# A nanobody against a Burkholderiales copper-binding protein

The target, a copper-binding protein from Burkholderiales or possibly one domain of it: MPTAAAAAAATEPARNSLPWAEAEVRRVDAAAGKISLKHGDIKNLDMPPMTMVFQLRDKALLGNLKAGDRVRFTADKVNGSYTVVDIQPLP

The starting nanobody, numbered sequentially along the chain: QVQLQESGGGLVQAGGSLRVSCAASGRTVSDLDTAWFRQAPGKEREFLAAMETDGTTYYGDSVRGRFTISRDYAKNSVDLQLDGLRPEDTAVYYCAAWLWEYDDEEESLEEYWGQGTQVTVSS

Predicted starting complex, target first:
């Protein structure tokens, strides 16, 4: 049945396609895996532009990020916790 | 060590109002970044409102215009005024606070949560 495979290939709406938001890193607690982001709208979370603390899903996502860096990131609720799923520096 | 205690929950009819309070001990409330969340049965925790140490406030879209966050310095609390309540606002309301400490030339986050206060809105 080609329709299911073609739809998956052409219009795959996967969870890893969470919308990107932009932010400035405000503070980092690397040991706890927590990051404070001054972010823009996060559409999937109905959050307005604000500063909020997020849990990093994986501490390795932090890389070399530090206060003052501009980033793009994706976030979701994981067991009710606001969690950064992916985060990358902006050029 | 900071401790947070919510109060002011209860049963209210739709269209009514209620004020929930989050009393902080161990630190002055103005030293804390604070927020209110809620969690209804079977749903994930939802952001409602936040107040930064400098007094800047933020609101979730679902509650903007109906809920108001404020501080009461006499009680050392962050309060949430709940107006225009609807049955879908029924939930446990939680207060959270974050305290950034600088120690050994590094920043660390202390995160505190209250036990929650039940708000029930009848139709």
């Amino acid at each position: 049945m080609p329709t299911a495979a073609a739809a998956a290939a052409a219009t795959e709406p996967a969870r890893n396609s969470l919308p990107w938001a932009e932010a400035e890193v405000r503070r980092v607690d690397a040991a706890a895996g927590k990051i404070s982001l001054k972010h823009g709208d996060i559409k999937n979370l109905d959050m307005p532009p604000m500063t909020m603390v997020f849990q990093l899903r994986d501490k390795a996502l932090l890389g070399n990020l530090k206060a003052g860096d501009r980033v793009r990131f994706t976030a979701d609720k994981v067991n009710g916790s606001y969690t950064v799923v992916d985060i990358q520096p902006l050029p | 060590q900071v401790q947070l205690q919510e109060s002011g929950g209860g049963l209210v009819q739709a269209g009514g109002s209620l004020r929930v309070s989050c009393a902080a001990s161990g630190r002055t409330v103005s030293d804390l970044d604070t927020a209110w969340f809620r969690q209804a049965p079977g749903k994930e925790r939802e952001f409602l409102a936040a107040m930064e140490t400098d007094g800047t406030t933020y609101y979730g879209d679902s509650v903007r215009g109906r809920f108001t966050i404020s501080r009461d310095y006499a009680k050392n609390s962050v309060d949430l005024q709940l107006d225009g309540l609807r049955p879908e606002d029924t939930a446990v309301y939680y207060c959270a606070a974050w305290l950034w400490e600088y120690d050994d030339e590094e920043e660390s986050l202390e995160e505190y949560w209250g036990q929650g206060t039940q708000v029930t809105v009848s139709s």

Every structure and outcome here is a computed view of the interface, and none comes from a laboratory measurement.

## CDR2 and the target's Pro48–Thr51 stretch

We begin with Tyr58→Phe in the nanobody's CDR2, where the tyrosine rests against the target's Pro49 and Met50. The variant's predicted affinity is similar to that of the running best, for now the starting design, so Tyr58 stays. Phenylalanine makes the same contacts, which suggests that the hydroxyl adds little.

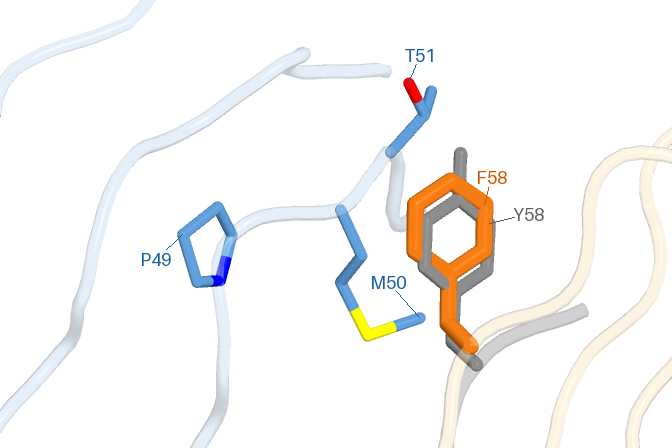
Tyr58→Phe beside the target's Pro49, Met50 and Thr51, with the old side chain gray, the new one orange and the target's residues blue. Dashes in these pictures mark polar contacts in a single prediction; some don't hold up in repeat predictions, and the text doesn't count them.

Glu52→Val replaces a CDR2 glutamate that hydrogen-bonds to the target's Thr51. Applied to the running best, it is predicted to disfavor binding strongly and is dropped. The variant finds no reliable placement on the target, perhaps because valine's hydrocarbon side chain cannot make that bond.

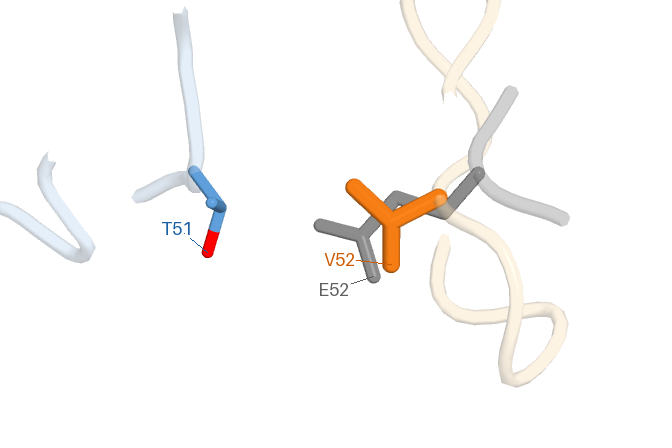
Glu52→Val next to the target's Thr51.

Glu52→Ser puts a small polar residue in place of the same partner of Thr51. The computed effect on binding is strongly negative, and Glu52 remains. Again the docking is uncertain. Serine can hydrogen-bond, but it probably lacks the reach or the charge needed here.

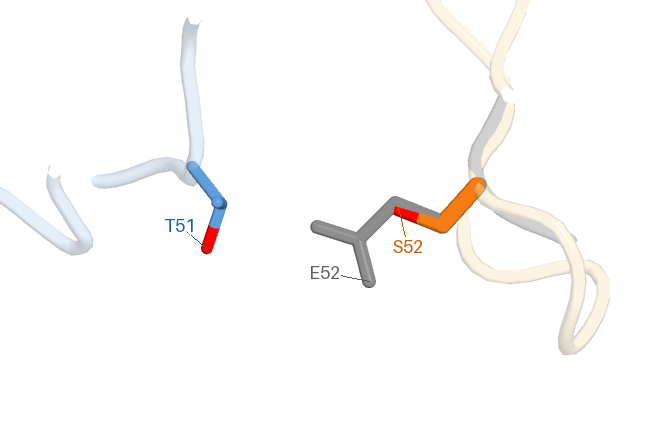
Glu52→Ser near the target's Thr51, with the variant laid onto the earlier design's pose.

Tyr59→Phe alters a CDR2 residue that only grazes the target's Pro48. Predicted affinity is similar to the running best's, and the substitution is not kept. The phenylalanine is just as peripheral, so the hydroxyl presumably has little to do.

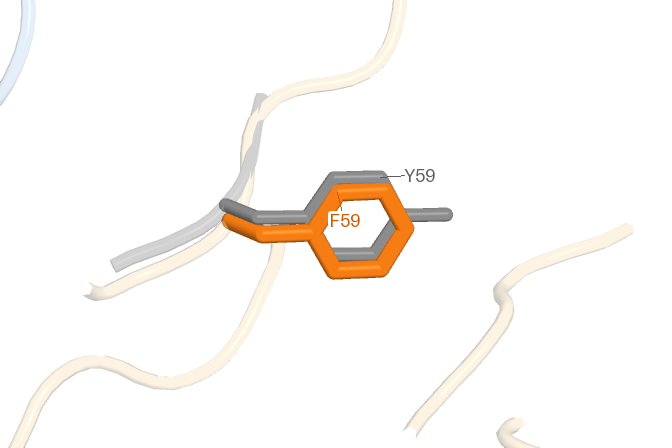
Tyr59→Phe, with no target residue near enough to draw.

## The CDR3 edge and the CDR2 face

In CDR3, Ser108→Gly removes a side chain from a position that brushes the target's Asp29. The substitution is predicted to disfavor binding strongly and is discarded. No dependable pose emerges. So faint a contact hardly explains this, but glycine may loosen the loop between the nanobody's Glu107 and Leu109, both of which engage the target.

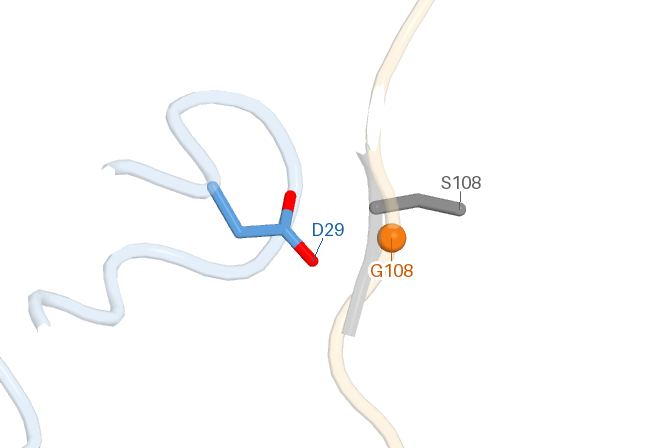
Ser108→Gly beside the target's Asp29.

Back in CDR2, Glu52→Pro swaps the glutamate bonded to the target's Thr51 for a rigid ring. The modelled effect on binding is negative, so the running best stands. The complex is again poorly defined. Proline has no polar side chain to offer Thr51, though why it fares less badly than valine or serine is unclear.

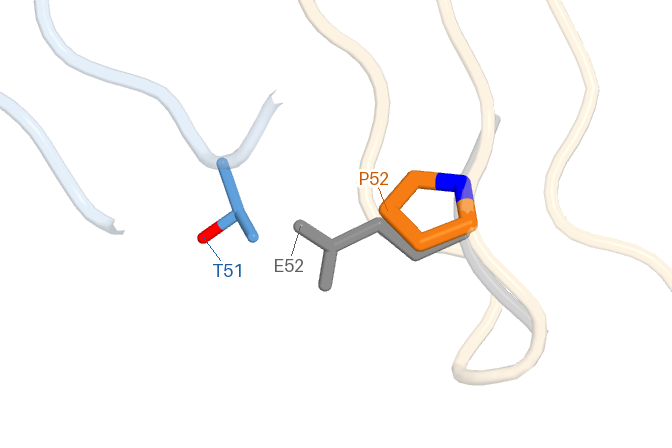
Glu52→Pro next to the target's Thr51.

Ala50→Val enlarges a CDR2 residue in light contact with the target's Met50. This variant has lower predicted affinity than the running best and is set aside. Valine makes no more of Met50 than alanine does, and the nanobody's Glu52 loses its hydrogen bond to Thr51. The branched side chain may crowd this part of the interface.

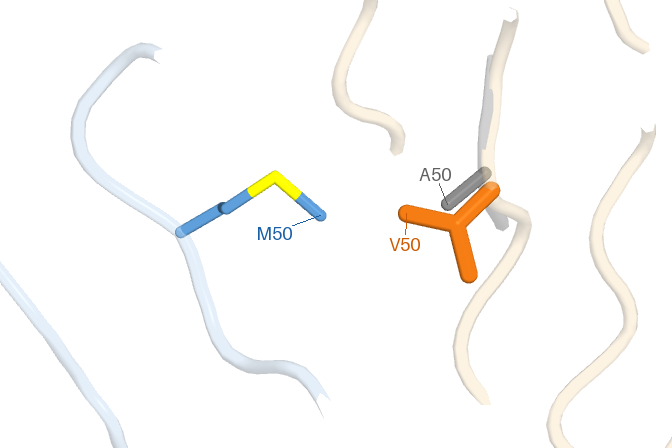
Ala50→Val beside the target's Met50.

Ser108→Lys puts a long, positive side chain where the CDR3 serine skims the target's Asp29. It is predicted to favor binding, and the variant becomes the running best. Lysine lightly touches both Asp29 and the target's Ala31. No salt bridge appears, but a positive charge may suit an acidic loop approaching an aspartate, and lysine, like serine, restrains the backbone more than glycine does.

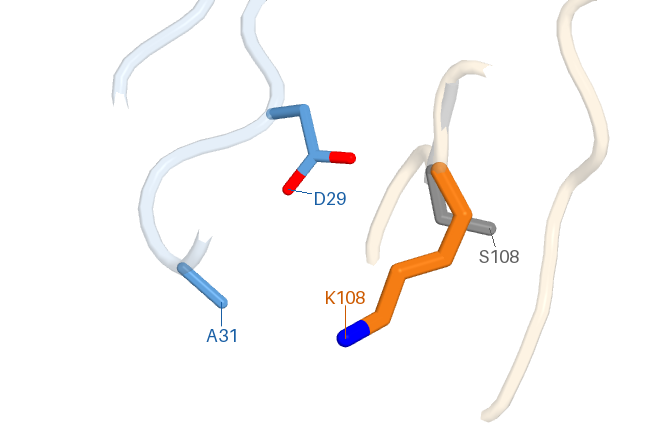
Ser108→Lys with the target's Asp29 and Ala31.

Tyr59→Phe now returns with Lys108 in place, the tyrosine still at the fringe of the target's Pro48. Its computed effect on binding is neutral, and Tyr59 stays. The contact remains marginal, just as in the earlier background.

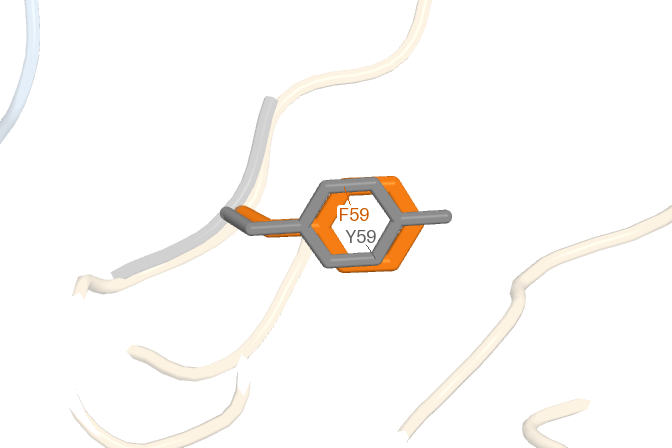
Tyr59→Phe in the Lys108 background, with no target residue within drawing range.

Tyr58→His places a smaller, polar ring where tyrosine lies against the target's Pro49 and Met50. Predicted affinity is much higher than the running best's, and His58 is carried forward. Histidine keeps the Met50 contact and adds a hydrogen bond to the backbone of Pro49. A ring nitrogen can donate to a backbone carbonyl, which probably explains why histidine differs from both tyrosine and phenylalanine.

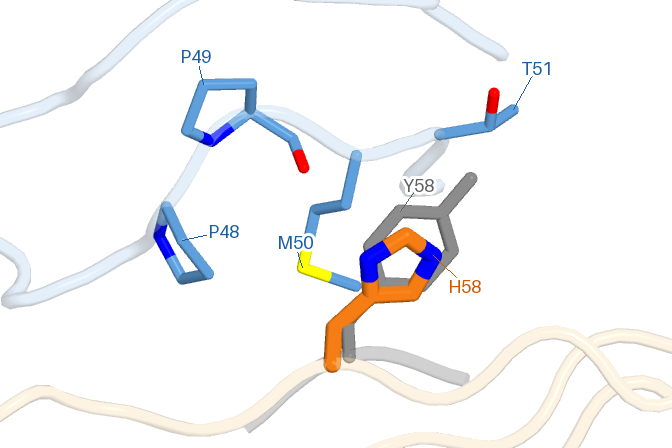
Tyr58→His alongside the target's Pro48, Pro49, Met50 and Thr51.

Thr56→Ser trims a methyl group from a CDR2 residue with no persistent target contact. The substitution is predicted to favor binding and joins the running best. Serine makes no steady contact either, but the nanobody's Glu52 now hydrogen-bonds to the backbone of the target's Thr51, and its Glu107 to the backbone of the target's Val28. The benefit seems indirect, perhaps a small resettling of CDR2.

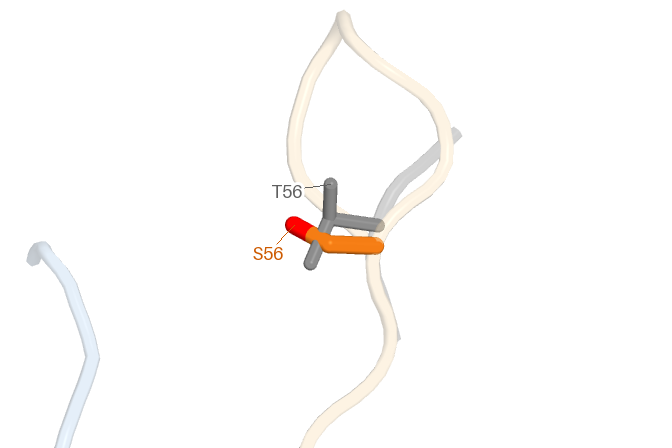
Thr56→Ser, with no target residue close enough to show.

## Salt bridges and hydrogen bonds across both loops

Glu111→Asp shortens the CDR3 side chain that forms a salt bridge with the target's Lys34. The predicted effect on binding is strongly negative, so Glu111 is retained. The bridge survives, but the framework contacts shift. The nanobody's Glu44 gains a salt bridge to the target's Lys77 and its Phe47 meets Pro48. Meanwhile Phe47 loses its backbone hydrogen bond to the target's Tyr82, and the nanobody's Asp61 parts from the target's Asp46, losing another. Holding Lys34 on a shorter tether may pull the whole nanobody out of register.

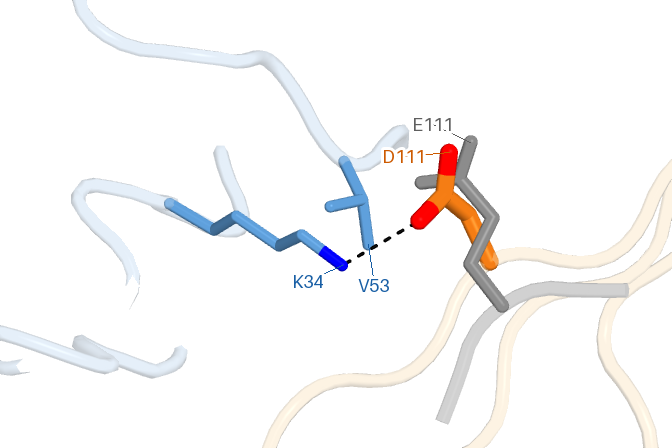
Glu111→Asp with the target's Lys34 and Val53.

His58→Tyr restores the original residue where histidine bonds to the target's Pro49 backbone and leans on Met50. The variant has lower predicted affinity than the running best, and His58 stays. Tyrosine touches both residues without the hydrogen bond, and a backbone bond from the nanobody's Arg45 to the target's Tyr82 also disappears. This supports the idea that histidine's value lies in its polar contact.

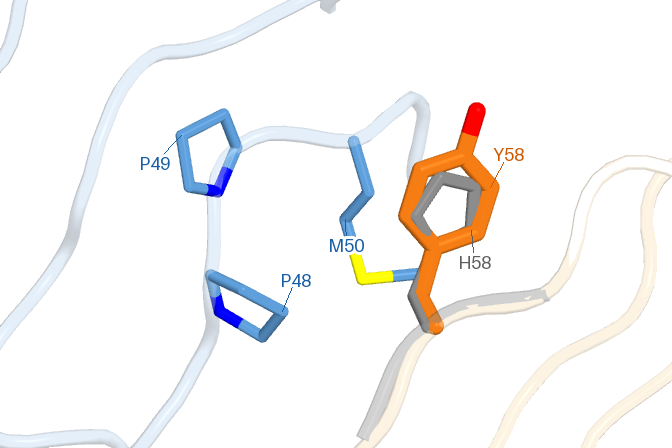
His58→Tyr beside the target's Pro48, Pro49 and Met50.

Glu52→Ile brings a bulky hydrophobic group to the position now bonded to the target's Thr51 backbone. It is predicted to disfavor binding strongly and is not adopted. Isoleucine makes only a glancing contact with Thr51, and the framework loses hydrogen bonds from Arg45 to the target's Tyr82 and from Ser62 to the target's Asp46. The glutamate may help seat the nanobody well beyond its own neighborhood.

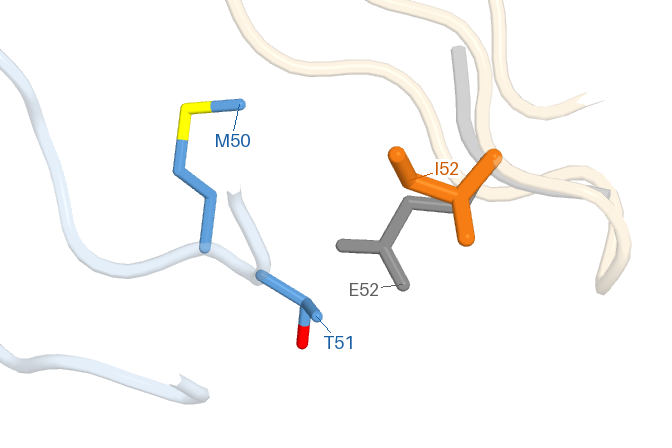
Glu52→Ile near the target's Met50 and Thr51.

Glu52→Lys reverses the charge on that same partner of the Thr51 backbone. The modelled effect on binding is strongly negative, and the glutamate is kept. The nanobody docks differently, with lysine forming a salt bridge to the target's Asp41 and lying against its Pro48. Lysine has length but cannot accept a hydrogen bond, so this site appears to need both reach and an acceptor.

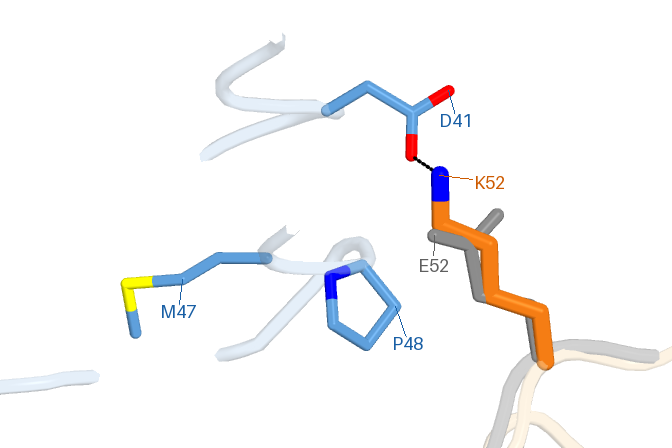
Glu52→Lys with the target's Asp41, Met47 and Pro48, the old binder laid onto the new pose.

Glu107→Asp shortens a CDR3 residue that lies along the target's Arg27, forms a salt bridge with it and hydrogen-bonds to the Val28 backbone. Predicted affinity is similar to the running best's, which keeps Glu107. Aspartate preserves only the salt bridge. The charge pairing seems sufficient here, perhaps because the flexible arginine can adjust.

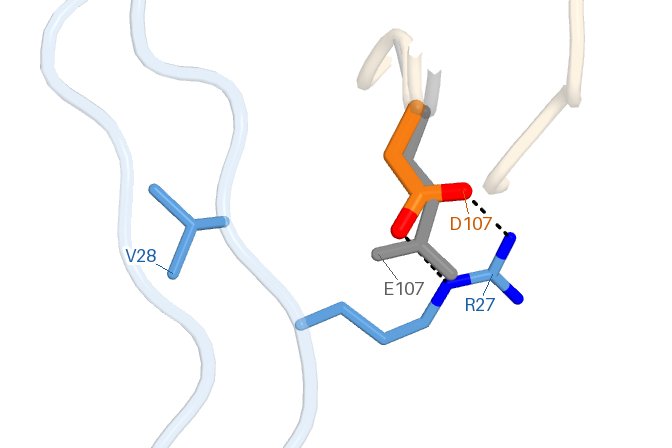
Glu107→Asp beside the target's Arg27 and Val28.

Tyr59→Leu removes the aromatic ring that skirts the target's Pro48. The substitution is predicted to be binding-neutral and is left behind. Leucine is equally marginal, and the nanobody's Glu107 loses its bond to the Val28 backbone at no evident cost. That bond looks dispensable, as the previous step also suggests.

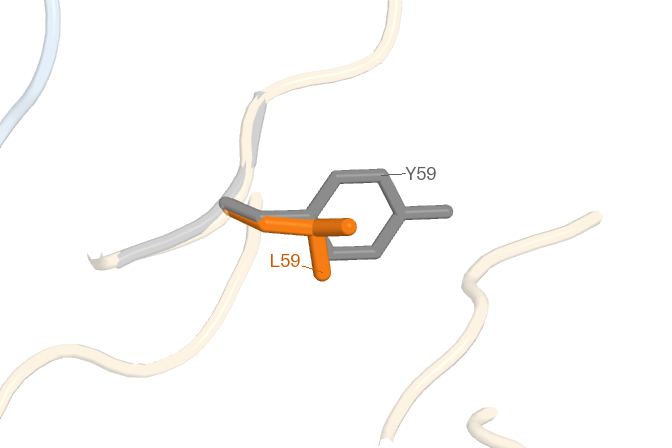
Tyr59→Leu, with no target residue near enough to appear.

## CDR3 against the target's strands

Trp98→Ile replaces an indole that covers the target's Met52 and Val53. The computed effect on binding is strongly negative, and Trp98 stays. The variant has no trustworthy pose. Isoleucine is hydrophobic too, but it probably cannot span this patch as the broad, flat ring does.

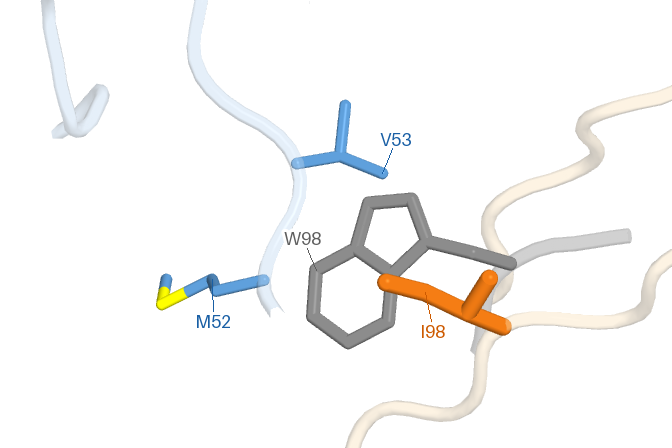
Trp98→Ile by the target's Met52 and Val53.

Trp100→Glu puts an acid in place of a ring spread across the target's Arg27, Val28, Asp29, Ser36 and Val53. The variant's predicted affinity is far lower than the running best's, and it is dropped. Glutamate touches Arg27 and forms salt bridges with it and the target's Arg26, while the nanobody's Tyr102 and Leu109 also come against Arg27. But the rest of the ring's footprint goes, along with backbone hydrogen bonds from the framework to the target's Tyr82 and Asp46. Exposed charge pairs seem a poor exchange for that broad packing.

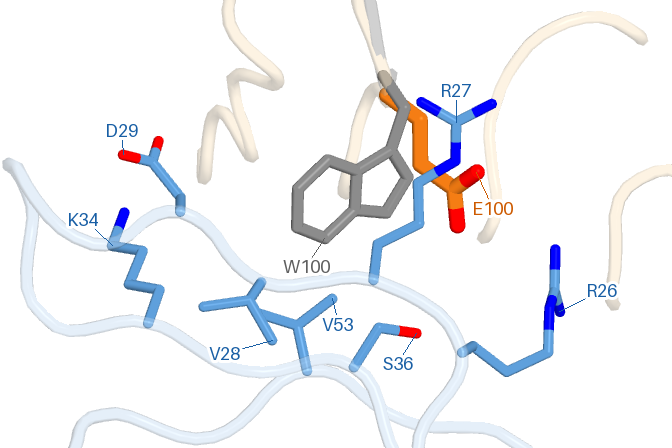
Trp100→Glu among the target's Arg26, Arg27, Val28, Asp29, Lys34, Ser36 and Val53.

## What the target wants from a binder

The best design overall carries Thr56→Ser, Tyr58→His and Ser108→Lys. It is predicted to bind far better than the start, with a confidently modelled interface.

Its sequence: QVQLQESGGGLVQAGGSLRVSCAASGRTVSDLDTAWFRQAPGKEREFLAAMETDGSTHYGDSVRGRFTISRDYAKNSVDLQLDGLRPEDTAVYYCAAWLWEYDDEEEKLEEYWGQGTQVTVSS

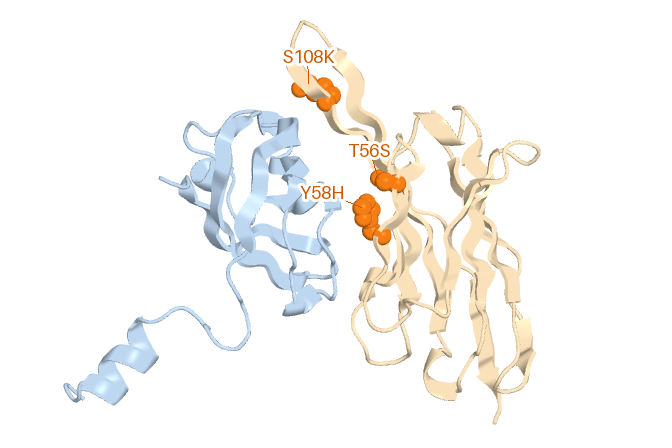
The final complex, with the target pale blue, the nanobody pale orange and the side chains that differ from the start as orange spheres.

Against the target's strands, the predictions favor broad aromatic surfaces in CDR3, with Trp98 over Met52 and Val53 and Trp100 across Arg27–Asp29, Ser36 and Val53. Acids flank them. The target's Lys34 prefers a full-length glutamate at nanobody position 111, whereas its Arg27 accepts either acid at 107. Lysine is favored at 108, near the target's Asp29.

Along the target's Pro49–Thr51 stretch, the predictions favor hydrogen bonds to the backbone, from the nanobody's Glu52 and His58, with a small alanine at 50 and serine at 56. Position 59 tolerates tyrosine, phenylalanine or leucine. The framework also contributes, though no step substitutes it: Phe37, Arg45 and Phe47 meet the target's Tyr82, and Asp61 and Ser62 bond to its Asp46.

The predictions argue against every replacement tried for Glu52, and against isoleucine at 98, glutamate at 100, valine at 50, glycine at 108 and aspartate at 111. They also give little reason to chase a new salt bridge when it costs the packing and backbone hydrogen bonds that appear to hold the nanobody in place.